Nanobody substitutions against a Bacillaceae anti-sigma factor antagonist

This site on a Bacillaceae anti-sigma factor antagonist poses a mixed chemical problem. Its helices expose aliphatic side chains close to basic residues, while neighboring loops carry acids and backbone groups available for hydrogen bonding. A binder has to cover the nonpolar surface without stranding the polar groups around it. All structures and effects on binding here are computational judgments of a modelled interface, not measurements.

Target sequence: MNISVKLLQESTRVKGDITGEIDAFTAPILREKLAEINVTENLYIELNLKDVSYMDSTGLGVFVGFYKSVNASNGHLELTGLSSRLKRLFDITGLGEIMDIRTASEEVKIDETV

Starting nanobody: QVQLQESGGGLVQAGGSLRLSCAASGSISSLSYIGWYRQAPGKQRELLASIFGADVTYYADSVKDRFTISRDNAKNTVYLQINSLKPEDTAVYYCNSALGGRDDDVDDYWGQGTQVTVSS

Structure prediction before any mutation:
Amino acid sequence: MNISVKLLQESTRVKGDITGEIDAFTAPILREKLAEINVTENLYIELNLKDVSYMDSTGLGVFVGFYKSVNASNGHLELTGLSSRLKRLFDITGLGEIMDIRTASEEVKIDETV
Amino acid sequence: QVQLQESGGGLVQAGGSLRLSCAASGSISSLSYIGWYRQAPGKQRELLASIFGADVTYYADSVKDRFTISRDNAKNTVYLQINSLKPEDTAVYYCNSALGGRDDDVDDYWGQGTQVTVSS
Repeated sequence: MNISVKLLQESTRVKGDITGEIDAFTAPILREKLAEINVTENLYIELNLKDVSYMDSTGLGVFVGFYKSVNASNGHLELTGLSSRLKRLFDITGLGEIMDIRTASEEVKIDETV
Repeated sequence: QVQLQESGGGLVQAGGSLRLSCAASGSISSLSYIGWYRQAPGKQRELLASIFGADVTYYADSVKDRFTISRDNAKNTVYLQINSLKPEDTAVYYCNSALGGRDDDVDDYWGQGTQVTVSS
């Protein structure tokens, strides 16, 4: 089980690419990488999960905890690139009604700014 | 496989409190997701509160001042304390565990529910 987290922070935006499996063994690594983000007022954070092949409730907890931290600073967290199966995990828990979640098929090209 | 059993429902007057229990058995761990939901007749099932692993929690805005979720890992049980009950809280209350399956599926498990009836 492995995870890769690549973050690029610009002035008011963060883009992240997360790859691999998110479970009890890898969740601490993800949590520590997300903690590297300086969550300031009005920060917009996009985390791309297109290469996440597995996630359990420990992984959900990391994203919920991070969501709460971002919202406390009036920021915005968007999760993108989810497979329909990962989206379903957010949907059956009800978190899809709370968090900004997009599947790969729902994404629009304007994210590339061209 | 996970089996969930709710208990602690009943009839209570408005302003009262109940503590609902969700006892889990089978291959569930202390890191599993547990959520509390309710469904009133003719309405969709509504998420109320969730606990992730040991202590990460979420509450719906409609209940965050009145409901408290907690976990007792030694008993493999999650509780929902529901205070200041109103007639609008009358519903069947369910707990759910959702597990990420490998390969193809997200597995979810539901209890059979416990009735909460709040009289005015």

Residues are numbered sequentially along each chain, without an antibody numbering scheme. Every substitution is in the binder, and each trial is compared with the parent sequence, the best design up to that point.

At the start, the binder's CDR2 lies against the target's Leu60, Gly61, Val64, Leu95 and Ile98. CDR1 and the framework meet target residues 92 to 94, and CDR3 runs from the target's Glu21 and Tyr54 to Arg85, Leu89 and Ile92.

Trial 1. Changing tyrosine 33 to asparagine in CDR1 and arginine 102 to leucine in CDR3 is predicted to be strongly deleterious. In the parent, Tyr33 rests on the target's Thr93 and hydrogen bonds to its backbone, while Arg102 forms a salt bridge with the target's Glu21 and lies against Tyr54. The variant cannot be placed reliably. Asparagine may be too short and leucine has no charge, but the two effects cannot be separated.

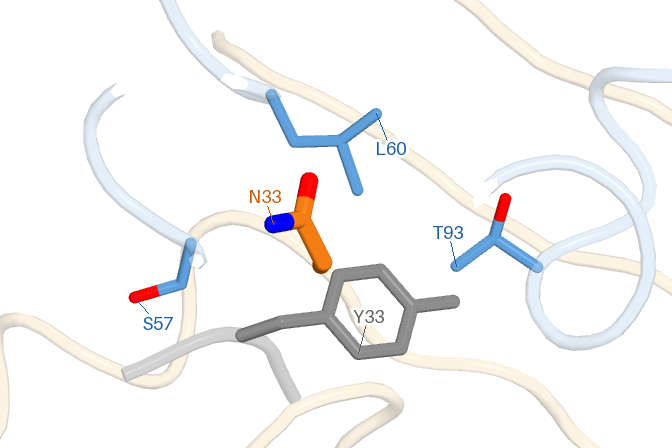
Tyrosine 33 to asparagine near the target's Ser57, Leu60 and Thr93, with the old side chain gray, the new one orange and target residues blue. In every panel, a dashed line is a polar contact in that particular model; the discussion ignores those that don't recur across predictions.

Trial 2. The combination of tyrosine 33 to arginine, glycine 100 to serine and aspartate 104 to glutamate is predicted to be neutral. Arg33 keeps the tyrosine's contacts with the target's Thr93, suggesting that reach and a hydrogen bond donor matter more than a ring. In CDR3, positions 100 and 104 lose their backbone hydrogen bonds to the target's Tyr54 and Arg85, respectively. A new bond from the binder's Arg102 backbone to Arg85 may compensate. The parent stays.

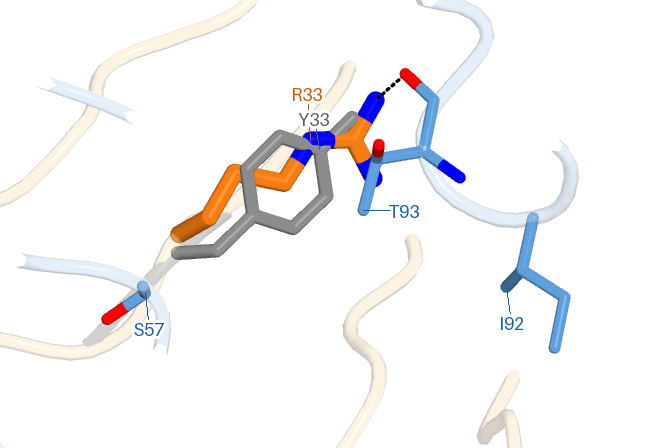
Tyrosine 33 to arginine, with the target's Ser57, Ile92 and Thr93.

Trial 3. With aspartate 55 to glycine in CDR2 and valine 106 to proline in CDR3, the variant is a better predicted binder. Position 55 has no lasting target contact in either form. Val106 sits against the target's Leu89 and Ile92, whereas proline only grazes Arg85, Arg88 and Leu89. The contacts do not explain the gain, although either residue could alter loop shape. Both substitutions enter the parent sequence.

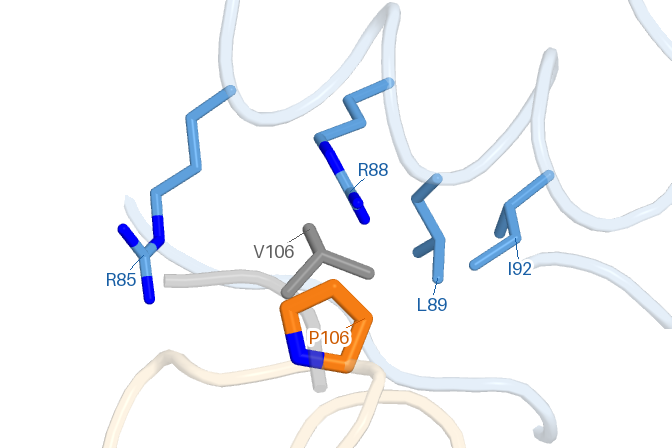
Valine 106 to proline, with the target's Arg85, Arg88, Leu89 and Ile92.

Trial 4. For serine 50 to proline and threonine 57 to serine, both in CDR2, the predicted effect is strongly negative. Ser50 hydrogen bonds to the backbone of the target's Thr93, while proline makes no persistent contact. Binder position 57 trades a light touch on the target's Ile98 for a backbone hydrogen bond to Lys68. Proline cannot donate a hydrogen bond and may distort the strand, making it the likelier cause.

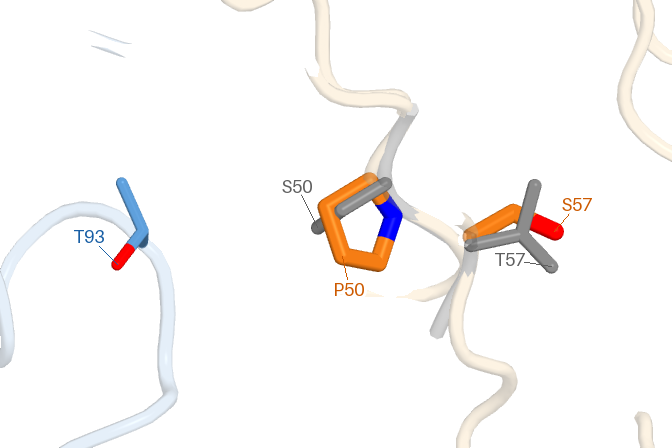
Threonine 57 to serine and serine 50 to proline, with the target's Thr93 and the old binder laid onto the new pose.

Trial 5. Substituting aspartate 103 to threonine and proline 106 to glutamate in CDR3 gives a much poorer predicted binder. Both original residues brush the target's Arg85, and Pro106 also approaches Arg88 and Leu89. No dependable pose emerges for the variant. Glutamate might seem suited to these arginines, but it also brings charge near a leucine and removes proline's backbone constraint.

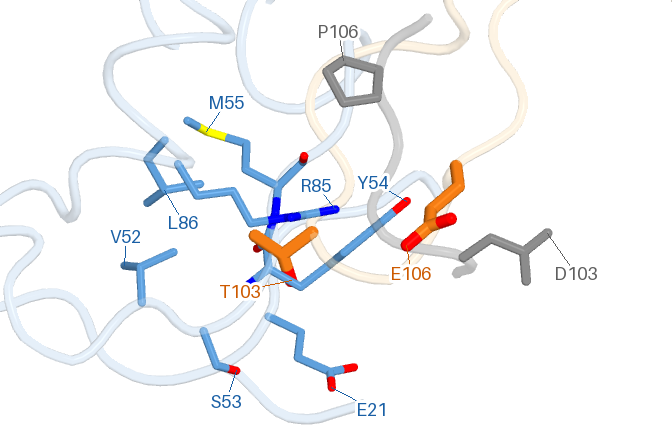
Aspartate 103 to threonine and proline 106 to glutamate, laid onto the earlier pose, with target residues including Glu21, Tyr54 and Arg85.

Trial 6. Together, tyrosine 58 to leucine in CDR2 and aspartate 107 to proline in CDR3 are predicted to be neutral. Tyr58 covers the target's Gly94, Glu97 and Ile98, while leucine moves to Val64. Pro107 gives up the salt bridge to the target's Arg88 and just reaches Ile92. The binder's Asp105 now pairs with Arg88, so neighboring acids seem able to cover for one another. The parent is retained.

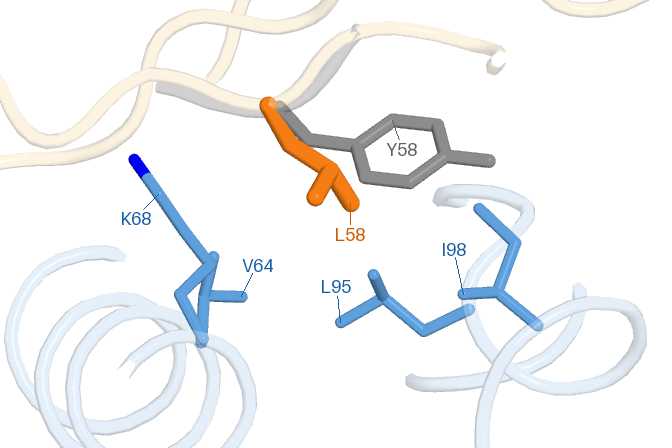
Tyrosine 58 to leucine, with the target's Val64, Lys68, Leu95 and Ile98 and the old binder laid onto the new pose.

Trial 7. Changing phenylalanine 52 to threonine in CDR2 and glycine 101 to serine in CDR3 is predicted to be deleterious. Phe52 lies against the target's Val64, Thr93 and Leu95, whereas threonine meets Gly61 and Val64. Ser101 replaces a faint contact with the target's Tyr54 with a backbone hydrogen bond to Arg85. The pose shifts: the binder's Tyr33 spreads onto the target's Ser57, Leu60 and Leu95, and the binder's Val56 leaves Val64. Threonine is probably too small for this nonpolar patch.

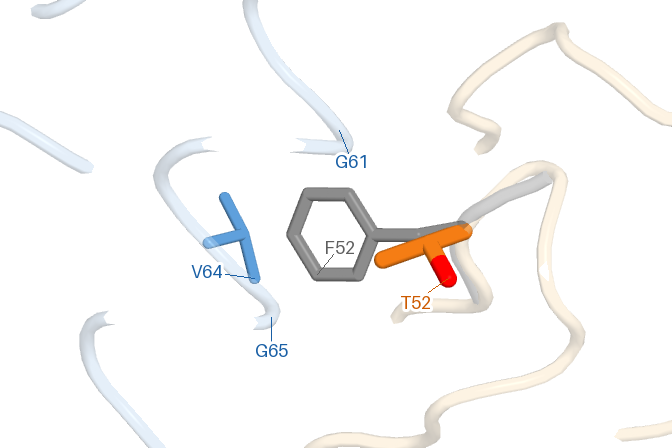
Phenylalanine 52 to threonine, with the target's Gly61, Val64 and Gly65 and the old binder laid onto the new pose.

Trial 8. The predicted effect of tyrosine 58 to arginine with proline 106 to glutamate is strongly negative. Both substitutions put charge near aliphatic target residues, Ile98 and Leu89 respectively, and the modelled placement becomes uncertain. Glu106 has now appeared twice with this result, which casts suspicion on it and leaves arginine's contribution unknown.

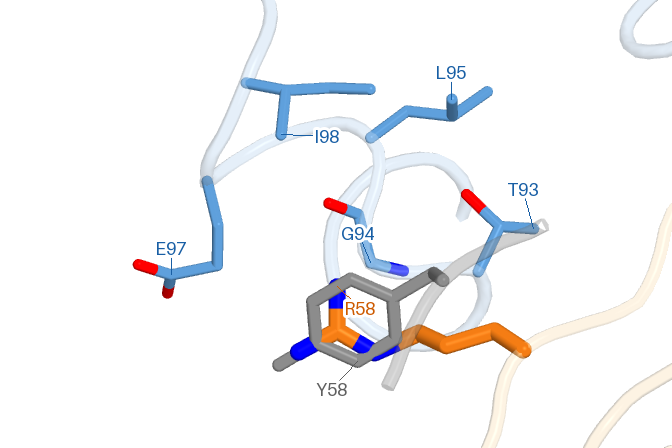
Tyrosine 58 to arginine, with the target's Thr93, Gly94, Leu95, Glu97 and Ile98.

Trial 9. Pairing glycine 101 to proline with aspartate 107 to serine is predicted to be strongly deleterious. In the parent, Gly101 skims the target's Tyr54 and Asp107 pairs with Arg88. The variant has no trustworthy pose. Since losing Asp107 is tolerated in trial 6, proline's restriction of the CDR3 backbone is a plausible, though unproven, cause.

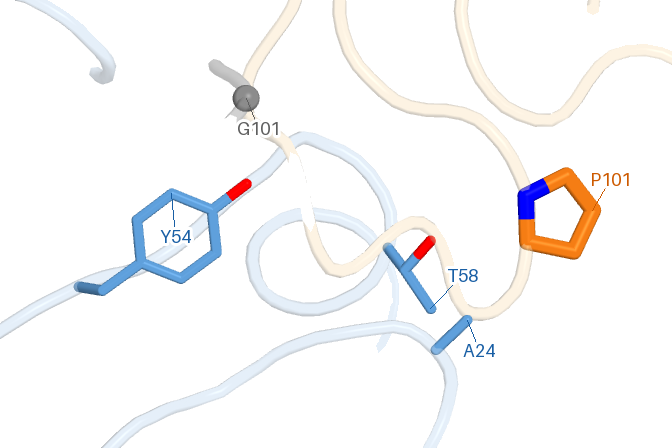
Glycine 101 to proline, laid onto the earlier pose, with the target's Ala24, Tyr54 and Thr58.

Trial 10. The set of serine 32 to alanine in CDR1, glycine 100 to glutamate and aspartate 104 to glutamate is predicted to be beneficial. Position 32 goes from brushing the target's Ser57 and Thr58 to making a backbone hydrogen bond with Ser57. Where Gly100 only skims the target's Tyr54, Glu100 lies against Asp56 and hydrogen bonds to the Ser57 backbone. Helix starts expose backbone NH groups, which could suit a carboxylate here.

Glu104 loses the aspartate's packing and backbone bond with the target's Arg85, but the binder's Asp105 gains a salt bridge to that arginine. The binder's Asn96 also bonds to the backbone of the target's Ile92. No substitution can take sole credit, and all three join the parent sequence.

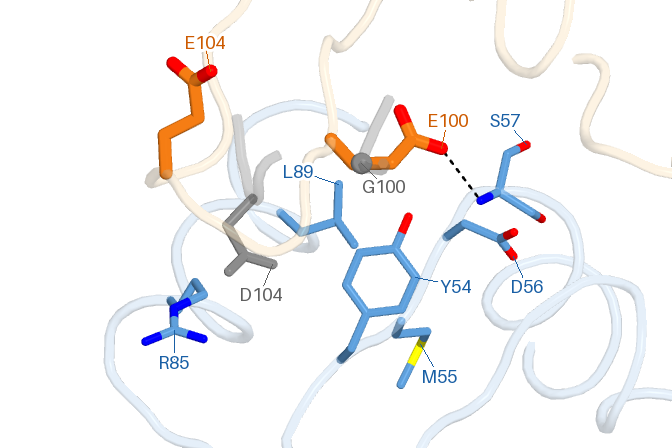
Glycine 100 to glutamate and aspartate 104 to glutamate, with the target's Tyr54, Met55, Asp56, Ser57, Arg85 and Leu89.

Trial 11. With phenylalanine 52 to leucine, alanine 54 to glycine and tyrosine 58 to isoleucine, all in CDR2, the variant is a much poorer predicted binder. Leu52 keeps the target's Leu60 and Val64 but loses Gly61 and Leu95. Gly54 gives up a slight contact with the target's Thr58, while Ile58 extends from the target's Ile98 to Val64 and Leu95. Farther away, the binder's Asp105 and Pro106 disengage from Arg85 and Arg88, respectively. Aliphatic packing apparently does not replace the rings in this combination.

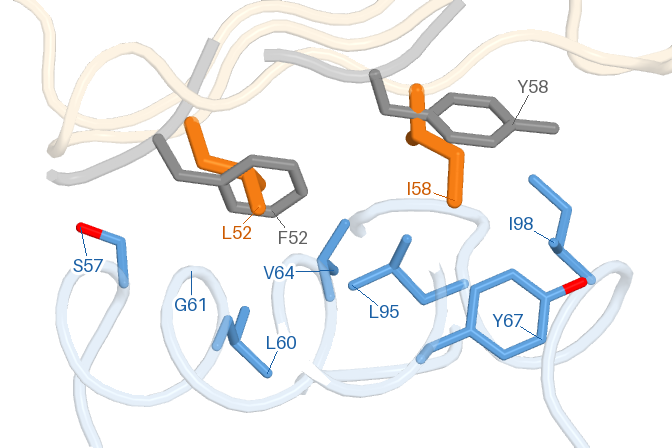
Phenylalanine 52 to leucine and tyrosine 58 to isoleucine, with target residues including Leu60, Gly61, Val64, Leu95 and Ile98.

Trial 12. For glycine 53 to serine in CDR2 and aspartate 107 to proline, the predicted effect is strongly negative. Gly53 bonds through its backbone to the target's Ser57, which serine barely reaches, and Pro107 loses the salt bridge to Arg88. The binder's Ala32 and Asn96 lose their hydrogen bonds, and its Val56 leaves the target's Gly61. New bonds from binder residues 100, 101 and 103 do not make up the difference. A side chain at 53 may prevent a close approach.

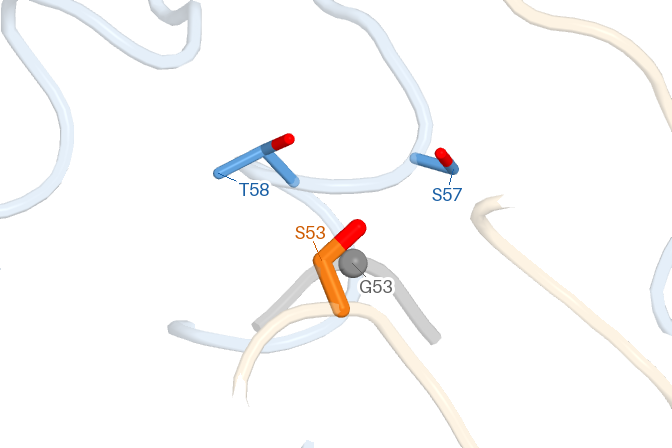
Glycine 53 to serine, with the target's Ser57 and Thr58.

Trial 13. Combining glycine 53 to serine with tyrosine 58 to isoleucine is predicted to be deleterious. Ile58 adds the target's Val64, Tyr67 and Leu95 to its contact with Ile98. However, binder positions 53 and 32 again lose their backbone bonds to the target's Ser57, although Glu100 gains a bond to that residue. The wider nonpolar contact does not appear to offset this rearrangement.

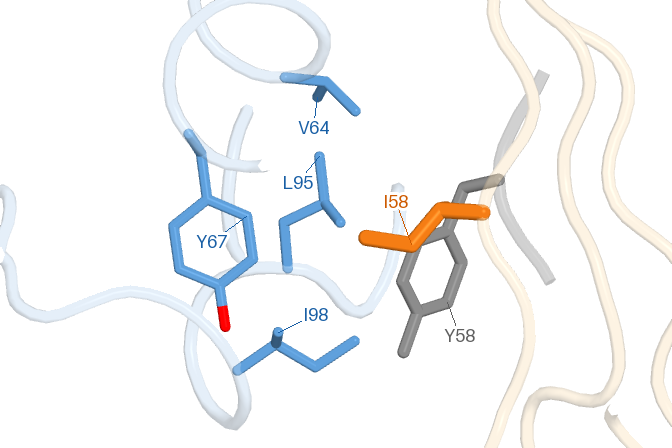
Tyrosine 58 to isoleucine, with the target's Val64, Tyr67, Leu95 and Ile98.

Trial 14. Introducing glycine 53 to serine, glycine 101 to arginine and aspartate 107 to proline gives a much poorer predicted binder. Ser53 hydrogen bonds to the target's Thr58 instead of Ser57, and Arg101, like glycine, only grazes Tyr54. Across binder residues 105 to 107, salt bridges and packing with the target's Arg85 and Arg88 are lost. Every Ser53 variant fares worse, though serine is never tried alone.

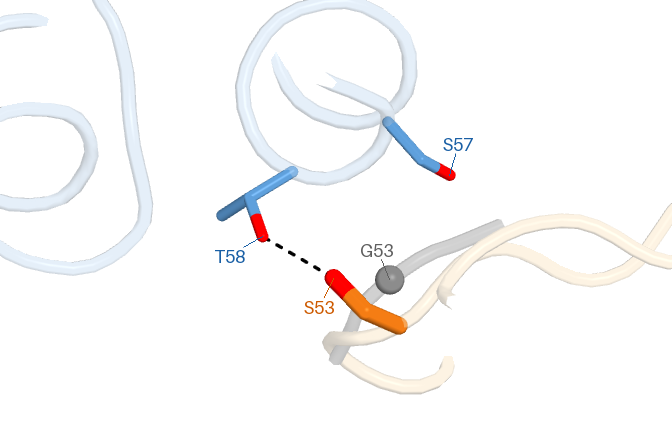
Glycine 53 to serine beside the target's Ser57 and Thr58.

Trial 15. Together, phenylalanine 52 to leucine, tyrosine 58 to isoleucine and, in CDR3, aspartate 108 to glycine are predicted to be strongly deleterious. The CDR2 rings are removed along with an acid that pairs with the target's Arg88 and rests on Ile92. The variant's position on the target is unresolved. Trial 11 shares both CDR2 substitutions, so the cost of losing Asp108 remains unclear.

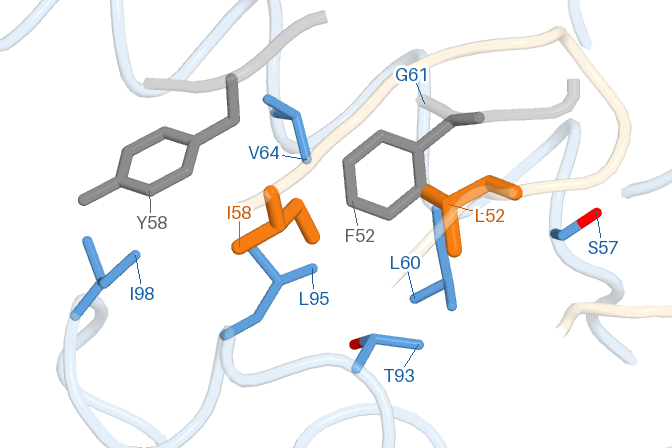
Phenylalanine 52 to leucine and tyrosine 58 to isoleucine, with target residues including Leu60, Val64, Thr93, Leu95 and Ile98.

Trial 16. The predicted effect of serine 97 to histidine, glycine 101 to aspartate and proline 106 to methionine, all in CDR3, is negative. His97 loses a marginal contact with the target's Ile92, and Asp101 exchanges a touch on Tyr54 for a backbone bond to Arg85. Met106 preserves the packing proline has in this parent, on the target's Arg85, Arg88 and Leu89, and adds a backbone bond to Arg88. Yet the binder's Asn96 bond to Ile92 and Asp105 bridge to Arg85 disappear, so local gains may come at the expense of the whole loop's fit.

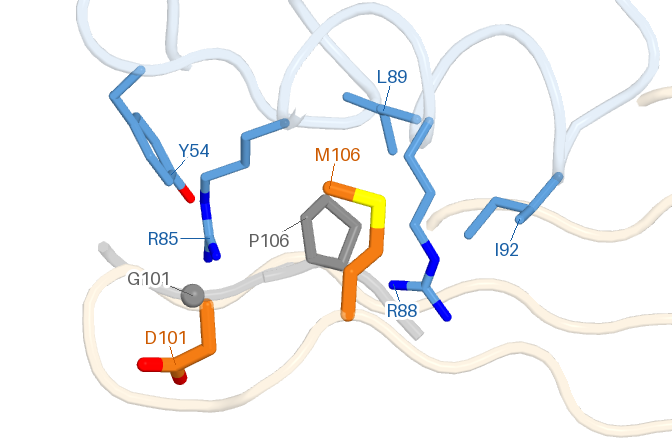
Proline 106 to methionine and glycine 101 to aspartate, with the target's Tyr54, Arg85, Arg88, Leu89 and Ile92.

The best design is the trial 10 variant, a far better predicted binder than the start, with a confidently modelled interface. It carries serine 32 to alanine, aspartate 55 to glycine, glycine 100 to glutamate, aspartate 104 to glutamate and valine 106 to proline.

Final nanobody: QVQLQESGGGLVQAGGSLRLSCAASGSISSLAYIGWYRQAPGKQRELLASIFGAGVTYYADSVKDRFTISRDNAKNTVYLQINSLKPEDTAVYYCNSALEGRDEDPDDYWGQGTQVTVSS

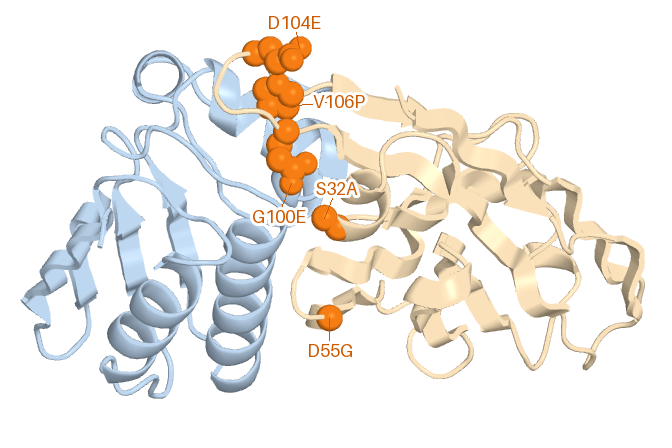
The final complex, with the target pale blue, the binder pale orange and side chains that differ from the start as orange spheres.

For this target, the predictions favor an aromatic residue at binder position 52 over the target's Leu60, Gly61, Val64 and Leu95, and a long hydrogen bond donor at 33 against Thr93. They favor a close approach to the target's Ser57 through the binder's Ala32, Gly53 and Glu100. In the preferred CDR3, Arg102 pairs with the target's Glu21 and Asp23, acids at 105, 107 and 108 meet Arg85 and Arg88, and Pro106 lies beside Leu89. Tyrosine at binder position 58 covers the target's Ile98, although leucine is tolerated in one combination.

The predictions disfavor smaller residues at binder position 52, serine at 53, isoleucine at 58, glutamate at 106, proline at 50 or 101, and Asn33 paired with Leu102. All of these preferences come from combined substitutions, so each remains an inference.